Editing a nanobody against a RovC-like protein

The target was the bacterial T6SS transcription factor RovC-like DNA binding domain-containing protein.

Target sequence: MSLSGAPSKDTSLVSPSNSLPIKDVAPSEPHVTEYDREHITIYLRLLDAAEDKASWEEAAQIVLGIDPAREPERARRAHETHLARARWLSAKGYRDLLREG

Starting nanobody, numbered sequentially along the chain: QVQLQESGGGLVQPGGSLRLSCAASGFGNPLSRYSWVRQAPGEGREWVSSIRLPDDSTYYADSVKGRFTIARDNVKNTLYLLMDSLKSDDTAVYYCAKGFFLDPDSLEFDYWGQGTQVTVSS

Folding the sequences together gives this model.
């Protein structure tokens, strides 16, 4: 009989780290990078948070997993560059992710 | 917070038409793909149709192409599936779903609705 089948450590206050770390500065290349492909969900969530009018502190903590009280400069920079990258993806970069051109 | 709520399902005769609606409470993220996915009793989920928000491109499964139309209303923040020439094989629970825009026929979504039943009478 199963003794404990549920996840034992549930800290769902932030996105799961997933298998891939978040960089302090998002890419700025004019084409979609491997990092971008691996972090599409982060970009989607940042745009949803912005639509909900979340503060940069809240988005950095919840979406990026960076504590703005402990690392305010890192959290702010990561949030700003990743949100800018998400906006670039939505306006132009999405074309690299599609086979049609 | 994104929420999706389907409506418009029901019982219809073969050859009939239905319009499904999906109200989106957070409808506005431009990196989004909205899709209709259906699941018949005892079967896996089957992708039906998608609309990709950055450019409003539409995509359809071969089984529904020419009979179904996906559309959205930007004023009402509502996604539609217009279903014509319905067949018994179209009987299923229809779900509205939202995810990122990669691969229009992907079943990978971040948000799902509760589903609405469509039954094409025998």
């Amino acid at each position: 009989m199963s003794l404990s089948g549920a996840p034992s450590k549930d800290t769902s206050l932030v996105s799961p780290s997933n298998s891939l770390p978040i960089k302090d500065v998002a890419p700025s290349e004019p084409h979609v990078t491997e990092y971008d492909r691996e972090h599409i969900t982060i970009y989607l969530r940042l745009l949803d948070a912005a639509e909900d009018k979340a503060s940069w502190e809240e988005a950095a903590q919840i979406v990026l997993g960076i504590d703005p009280a402990r690392e305010p400069e890192r959290a702010r920079r990561a949030h700003e560059t990743h949100l800018a990258r998400a906006r670039w993806l939505s306006a132009k970069g999405y074309r690299d992710l599609l086979r049609e051109g | 917070q994104v929420q999706l709520q389907e409506s418009g399902g029901g019982l219809v005769q073969p050859g009939g038409s239905l319009r499904l609606s999906c109200a989106a409470s957070g409808f506005g993220n431009p990196l989004s793909r909205y899709s209709w996915v259906r699941q018949a009793p005892g079967e896996g989920r089957e992708w039906v149709s998608s609309i990709r928000l950055p450019d409003d491109s539409t995509y359809y499964a071969d089984s529904v192409k020419g009979r179904f139309t996906i559309a959205r209303d930007n004023v009402k923040n509502t996604l539609y599936l217009l279903m014509d020439s319905l067949k018994s094989d179209d009987t299923a629970v229809y779900y509205c779903a939202k995810g990122f825009f990669l691969d229009p026929d992907s079943l990978e979504f971040d948000y799902w609705g509760q589903g609405t039943q469509v039954t094409v009478s025998s």

All structures and binding effects described here were computed, and none was measured.

The first design made the edit Phe101Tyr in the binder's CDR3 loop. The starting nanobody, which served as the reference, could not be placed reliably on the target, so Phe101 had no known partners. The modelled interaction got weaker. The variant had no dependable placement either, leaving no contacts to explain the loss.

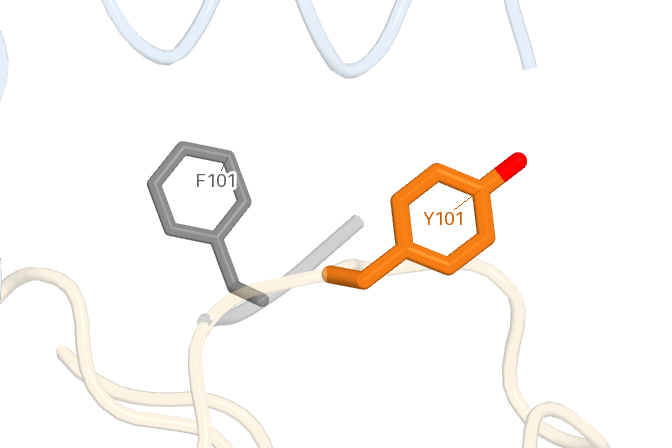
Phe101Tyr, with the old binder laid onto the new pose, the old side chain gray and the new one orange; target residues, blue elsewhere, are too distant to be drawn. These views use one predicted model apiece and draw its polar contacts as dashes; the text follows the consensus of the predictions, so the two can differ.

Next, Pro30Ile in CDR1 was paired with Pro54Ile in CDR2. Neither proline had contacts that could be trusted. The modelled interaction stayed about the same, and the reference was kept. How the binder sat on the target remained uncertain.

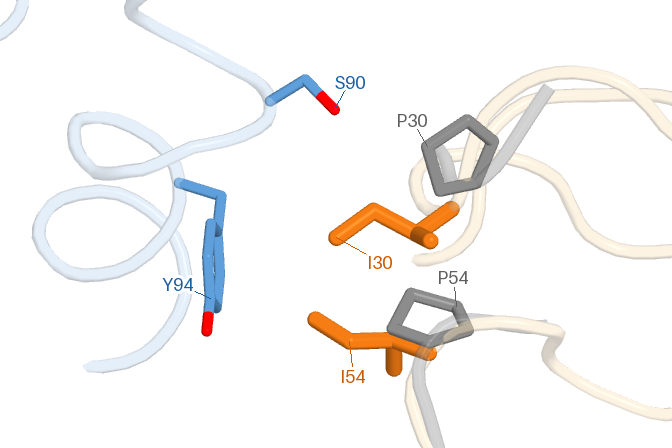
Pro30Ile and Pro54Ile with target Ser90 and Tyr94, the old binder laid onto the new pose.

Leu31Trp enlarged a CDR1 residue whose partners were likewise unknown. This edit was expected to hurt. Tryptophan may have been too bulky, but there was no credible binding pose against which to check that idea.

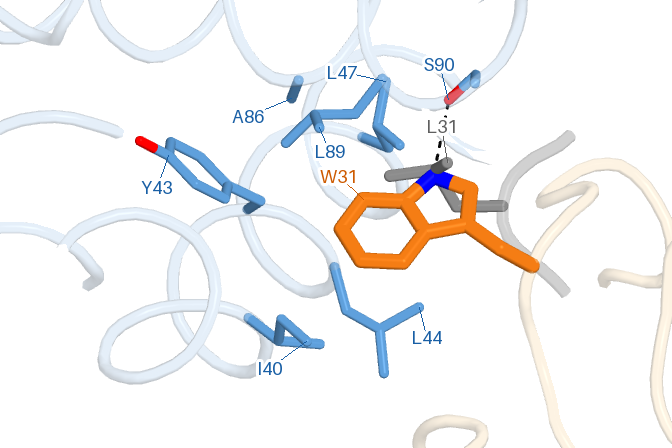
Leu31Trp among target residues including Tyr43, Leu47, Leu89 and Ser90.

Pro54Ile was then tried alone, again replacing a proline with no established contacts. The modelled interaction got far stronger, and this design became the reference. The nanobody now took a defined position, with Ile54 against target Tyr94. Isoleucine probably offered the aromatic ring a better hydrophobic surface, and removing proline may have freed the loop. By comparison, Pro30Ile appeared to have cancelled this benefit in the earlier pair.

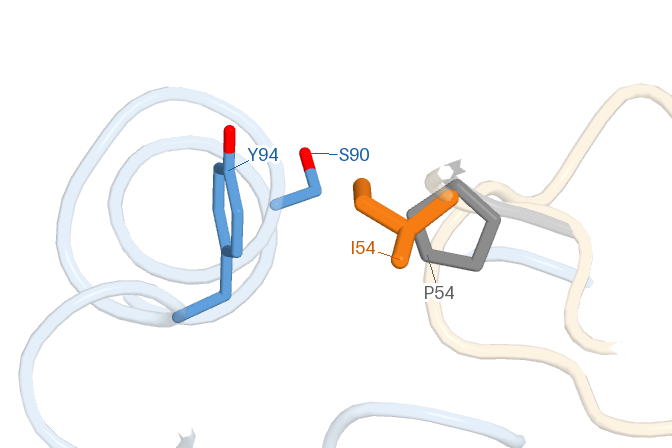
Pro54Ile beside target Ser90 and Tyr94, the old binder laid onto the new pose.

Asn29Ser shortened a CDR1 residue that hydrogen-bonded to target Asp48 and the backbone of target Leu44, while resting against target Leu47. The edit was expected to hurt badly. The binder lost its defined position, plausibly because serine's short hydroxyl side chain could not replace an amide that reached both polar partners.

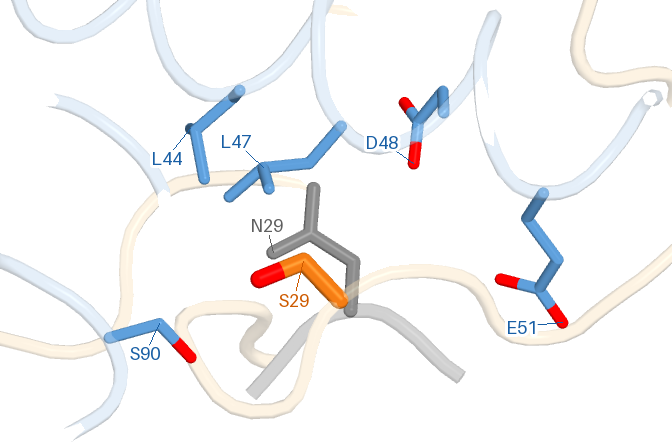
Asn29Ser with target Leu44, Leu47 and Asp48.

Also in CDR1, Phe27Arg replaced a ring that only grazed target Glu51. The modelled interaction weakened. Arg27 hydrogen-bonded to Glu51 through its own backbone, but the opposite charges formed no salt bridge. The binder also shifted, and its Phe101 lost contact with target Leu97, which may have cost more than the new bond returned.

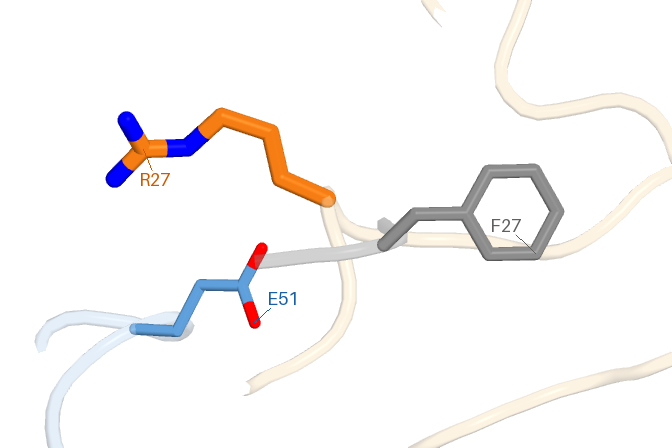
Phe27Arg next to target Glu51.

Phe100Ile changed a CDR3 residue that lay against target Ile40 and Leu97. This was expected to help, and the design became the reference. Ile100 kept only the Ile40 contact, but the nanobody moved so that its Leu31 met target Tyr43 and its Arg52 met target Leu98. A smaller hydrophobic side chain seemingly let the other loops settle closer.

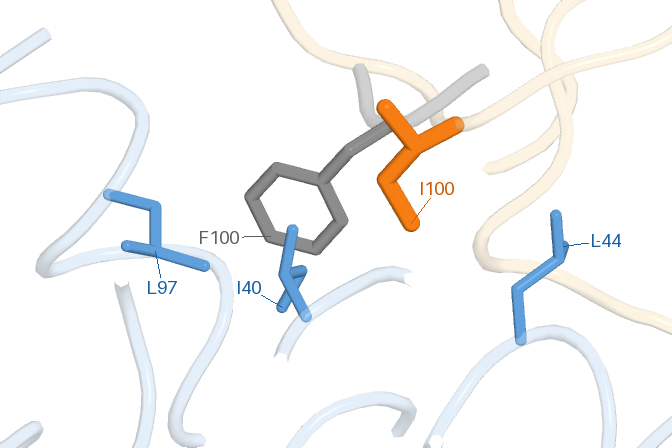
Phe100Ile with target Ile40, Leu44 and Leu97.

One position earlier, Gly99Arg put a long, charged side chain where glycine had lightly brushed target Leu44. The modelled interaction became much weaker. No reliable pose remained, suggesting that there was too little room for arginine, or that its charge was poorly tolerated beside the leucine.

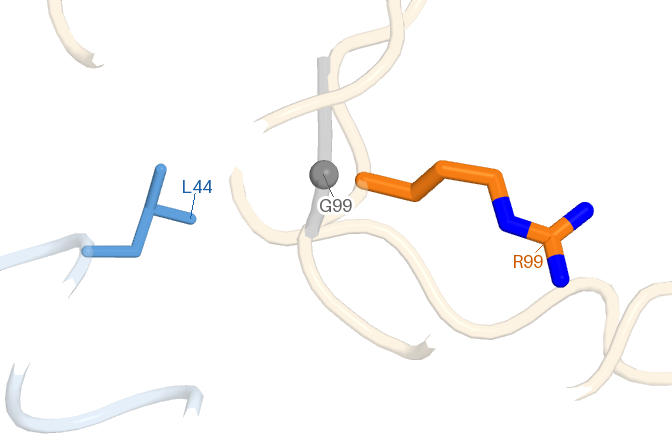
Gly99Arg near target Leu44, the variant laid onto the earlier design's pose.

Leu102Gly and Asp103Tyr came together in CDR3. Leu102 had leaned on target Leu97, while Asp103 had no consistent partner. The pair was expected to hurt considerably. In a shifted pose, Gly102 just reached Gly101 at the target's end, and Tyr103 lay against that residue with a hydrogen bond between their backbones. Binder Arg52 also bonded to that glycine's backbone, and binder Asp110 met target Leu44. However, binder Leu31 and Ile54 lost their respective contacts with target Tyr43 and Ser90. Holding a probably mobile chain end seemed a poor trade for packing against helices, though neither edit could be blamed alone.

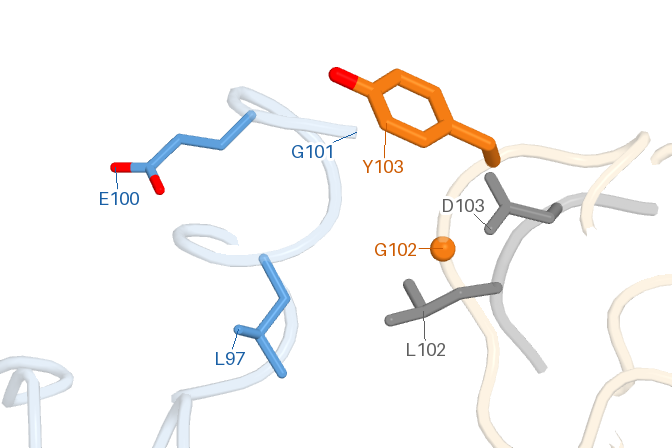
Leu102Gly and Asp103Tyr with target Leu97, Glu100 and Gly101.

Another design combined Gly28Leu and Asn29Ile in CDR1. The backbone of Gly28 had hydrogen-bonded to target Glu51, and Asn29 had engaged target Leu44, Leu47 and Asp48. A far weaker modelled interaction followed, and the binder could no longer be placed with confidence. Isoleucine's side chain cannot form hydrogen bonds, so losing the amide was a likely cause, as with Asn29Ser. Giving up glycine's flexibility may have contributed too.

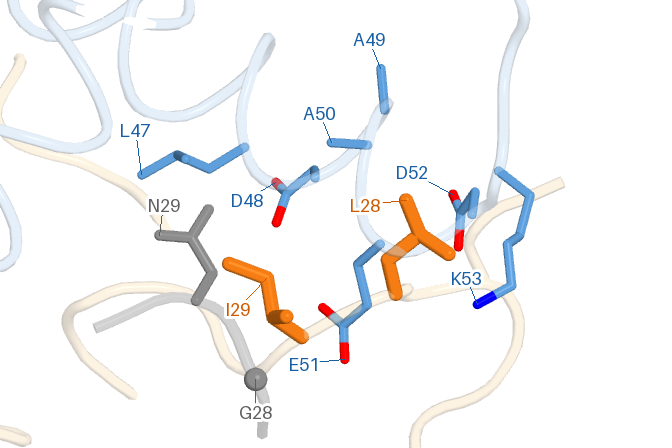
Gly28Leu and Asn29Ile along target Leu47 to Lys53, the variant laid onto the earlier design's pose.

Asp103Tyr returned, this time alongside Tyr111Thr in CDR3. Asp103 had no lasting contact, whereas Tyr111 hydrogen-bonded to target Asp48. The modelled interaction got stronger, and both edits entered the reference. The pose shifted, yet neither new residue touched the target consistently, so the contacts did not explain the gain or show which edit supplied it. Tyr103 was at least tolerable here, making Leu102Gly the likelier source of the earlier loss.

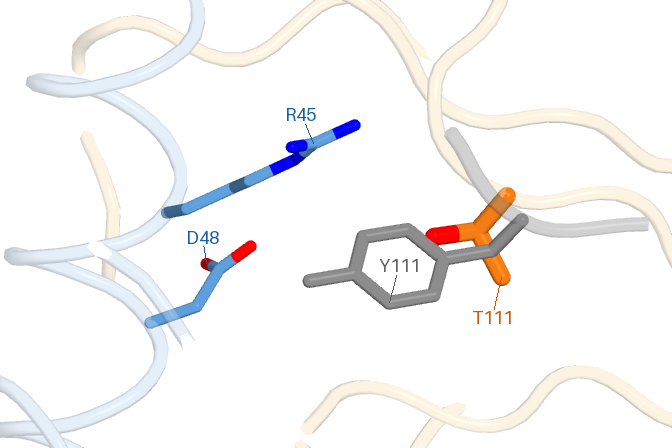
Tyr111Thr with target Arg45 and Asp48.

At the base of CDR3, Lys98Leu replaced a lysine that formed a salt bridge with target Asp48. This was expected to hurt severely. The variant found no trustworthy pose, probably because leucine left the target's carboxylate without its positive partner.

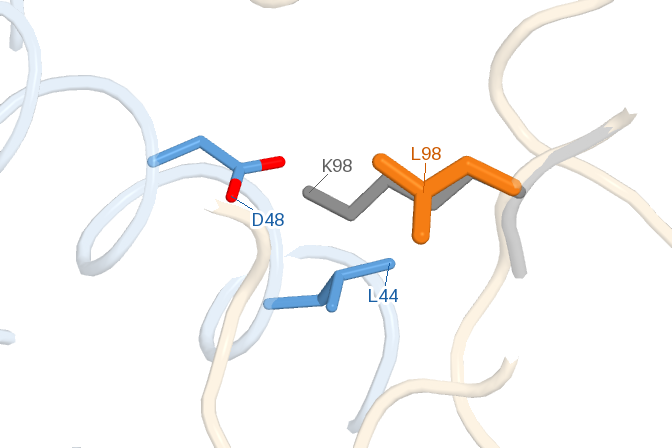
Lys98Leu near target Leu44 and Asp48, the variant laid onto the earlier design's pose.

Lys98Tyr was next combined with Asp110Trp. Binder Lys98 had paired with target Asp48, while binder Asp110 lay against target Arg45 and formed a salt bridge with it, close to the like charge of Asp48. The modelled interaction weakened sharply, with no dependable placement. Neither aromatic residue could supply the charge it replaced. The result fitted a need for lysine at position 98, although the tryptophan's share could not be separated.

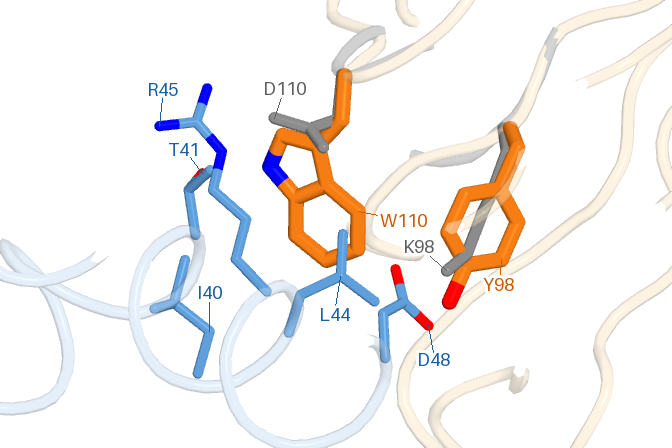
Lys98Tyr and Asp110Trp with target Leu44, Arg45 and Asp48, the variant laid onto the earlier design's pose.

Phe101Tyr was tried again, now in a reference where binder Phe101 nestled among target Tyr94, Leu97 and Leu98. The edit was expected to hurt a great deal. Tyr101 kept all those partners and added a hydrogen bond to the backbone of Tyr94, so the contacts alone did not account for the loss. One possibility was that stripping water from the hydroxyl in this hydrophobic patch cost more than the bond repaid.

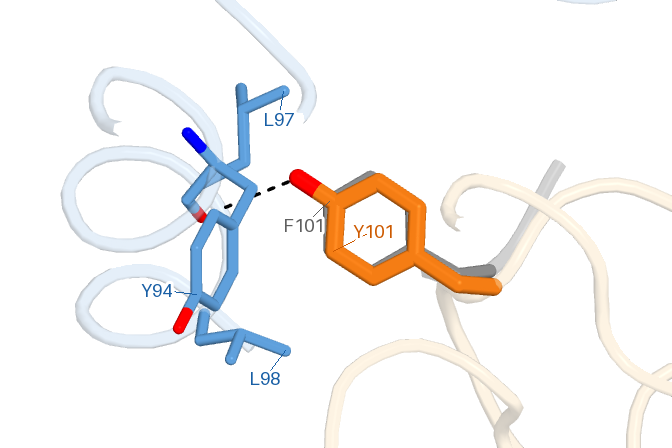
Phe101Tyr among target Tyr94, Leu97 and Leu98.

Asp110Ser removed the CDR3 charge that paired with target Arg45 but also sat near target Asp48. The modelled interaction got weaker. Ser110 only skimmed target Leu44, and binder Ile100 gained a contact with target Thr41. The salt bridge and packing with Arg45 were apparently worth more than any relief from repulsion by Asp48.

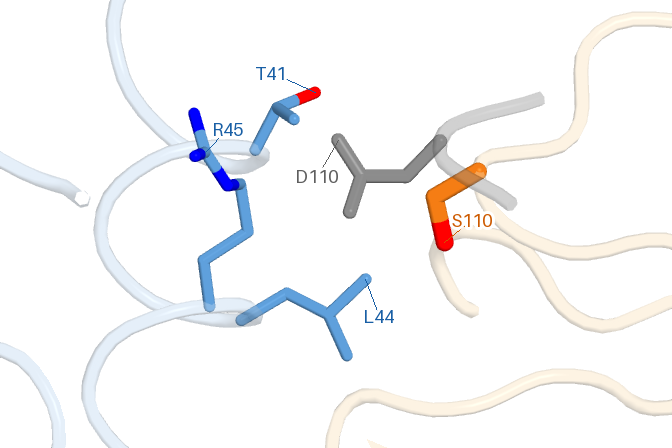
Asp110Ser with target Thr41, Leu44 and Arg45.

Ser32Ala in CDR1 was paired with Leu53Gly in CDR2. Ser32 had made marginal contact with target Leu44, and Leu53 had no regular partner. Together they were expected to help, and the design became the reference. Ala32 still only brushed Leu44, and Gly53 made no lasting contact. Elsewhere, binder Ser25 gained a hydrogen bond to target Asp52, binder Pro30 met target Leu47, and binder Ile100 exchanged target Leu44 for Thr41. The smaller residues may have let the loops adjust, but neither edit was tested alone.

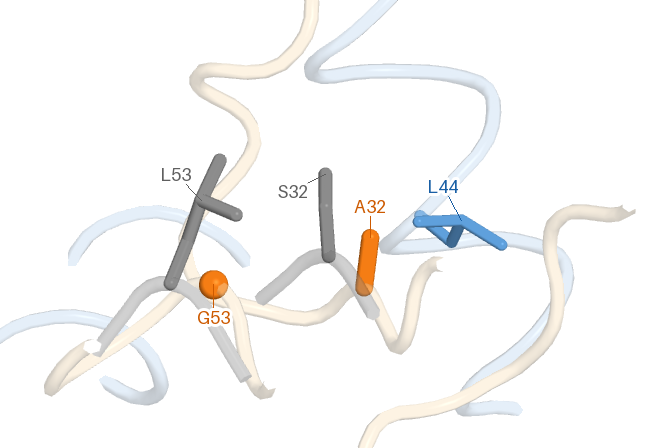
Ser32Ala and Leu53Gly with target Leu44.

Phe109Thr replaced a CDR3 ring that scarcely reached target Leu3. The modelled interaction became weaker, so the reference stood. Thr109 had no stable contact, and the nanobody shifted. Its Leu102 picked up target Ile40, but its Asp110 no longer packed against target Arg45, and its Trp112 left target Leu3. The phenylalanine may have mattered mainly by supporting its neighbours.

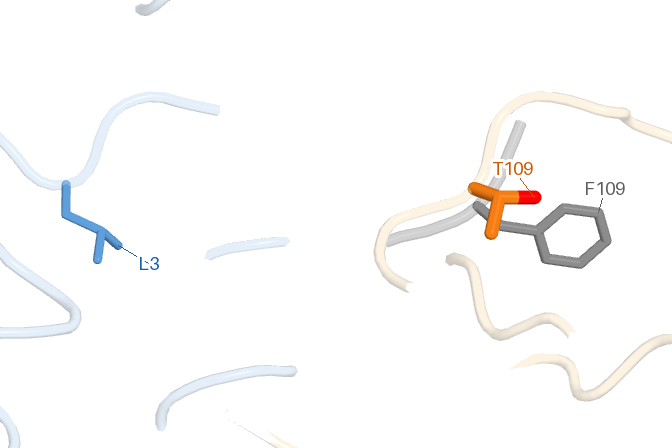
Phe109Thr near target Leu3.

The best design overall was the one that added Ser32Ala and Leu53Gly to Pro54Ile, Phe100Ile, Asp103Tyr and Tyr111Thr. Its modelled interaction was far stronger than that of the starting nanobody, and its interface was predicted with confidence.

Final sequence: QVQLQESGGGLVQPGGSLRLSCAASGFGNPLARYSWVRQAPGEGREWVSSIRGIDDSTYYADSVKGRFTIARDNVKNTLYLLMDSLKSDDTAVYYCAKGIFLYPDSLEFDTWGQGTQVTVSS

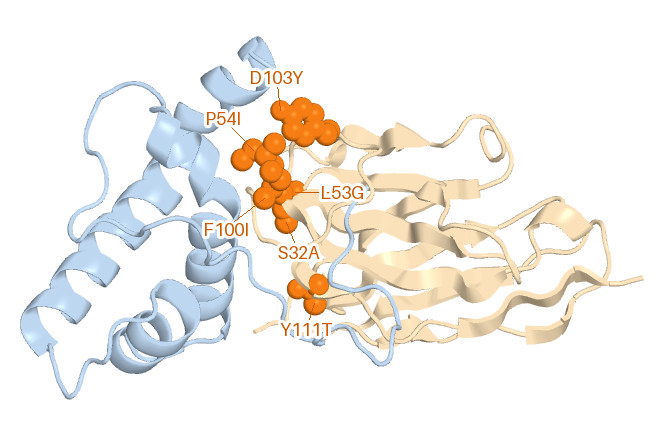
The whole final complex, with the target pale blue, the binder pale orange and the side chains that differ from the start shown as orange spheres.

Against this target, the predictions favored a binder that covered the helices with well-fitted hydrophobic side chains. Binder Ile54 lay against target Ser90 and Tyr94, Phe101 against target Tyr94, Leu97 and Leu98, and Leu102 against target Leu97, while binder Arg52 added packing against target Leu98. At binder position 100, beside target Ile40 and Thr41, isoleucine was preferred to phenylalanine. In CDR1, Pro30 and Leu31 covered target Leu47 and Ser90, with Leu31 also reaching target Tyr43 and Leu89. The binder's own Arg45, Leu107 and Trp112 gathered around target Leu3.

The predictions also favored specific polar partners: an amide at binder position 29 for target Asp48 and the Leu44 backbone, a positive charge at 98 for target Asp48, and a negative charge at 110 for target Arg45. Binder Ser25 added a hydrogen bond to target Asp52. The changes they disfavored in the binder were removing that amide or those charges, putting arginine at 27 or 99, adding a hydroxyl to Phe101, trimming Phe109 to threonine and, less certainly, enlarging Pro30 or Leu31 or stripping away Leu102. An extra hydrogen bond was not enough to improve predicted binding when it came at the expense of the hydrophobic fit.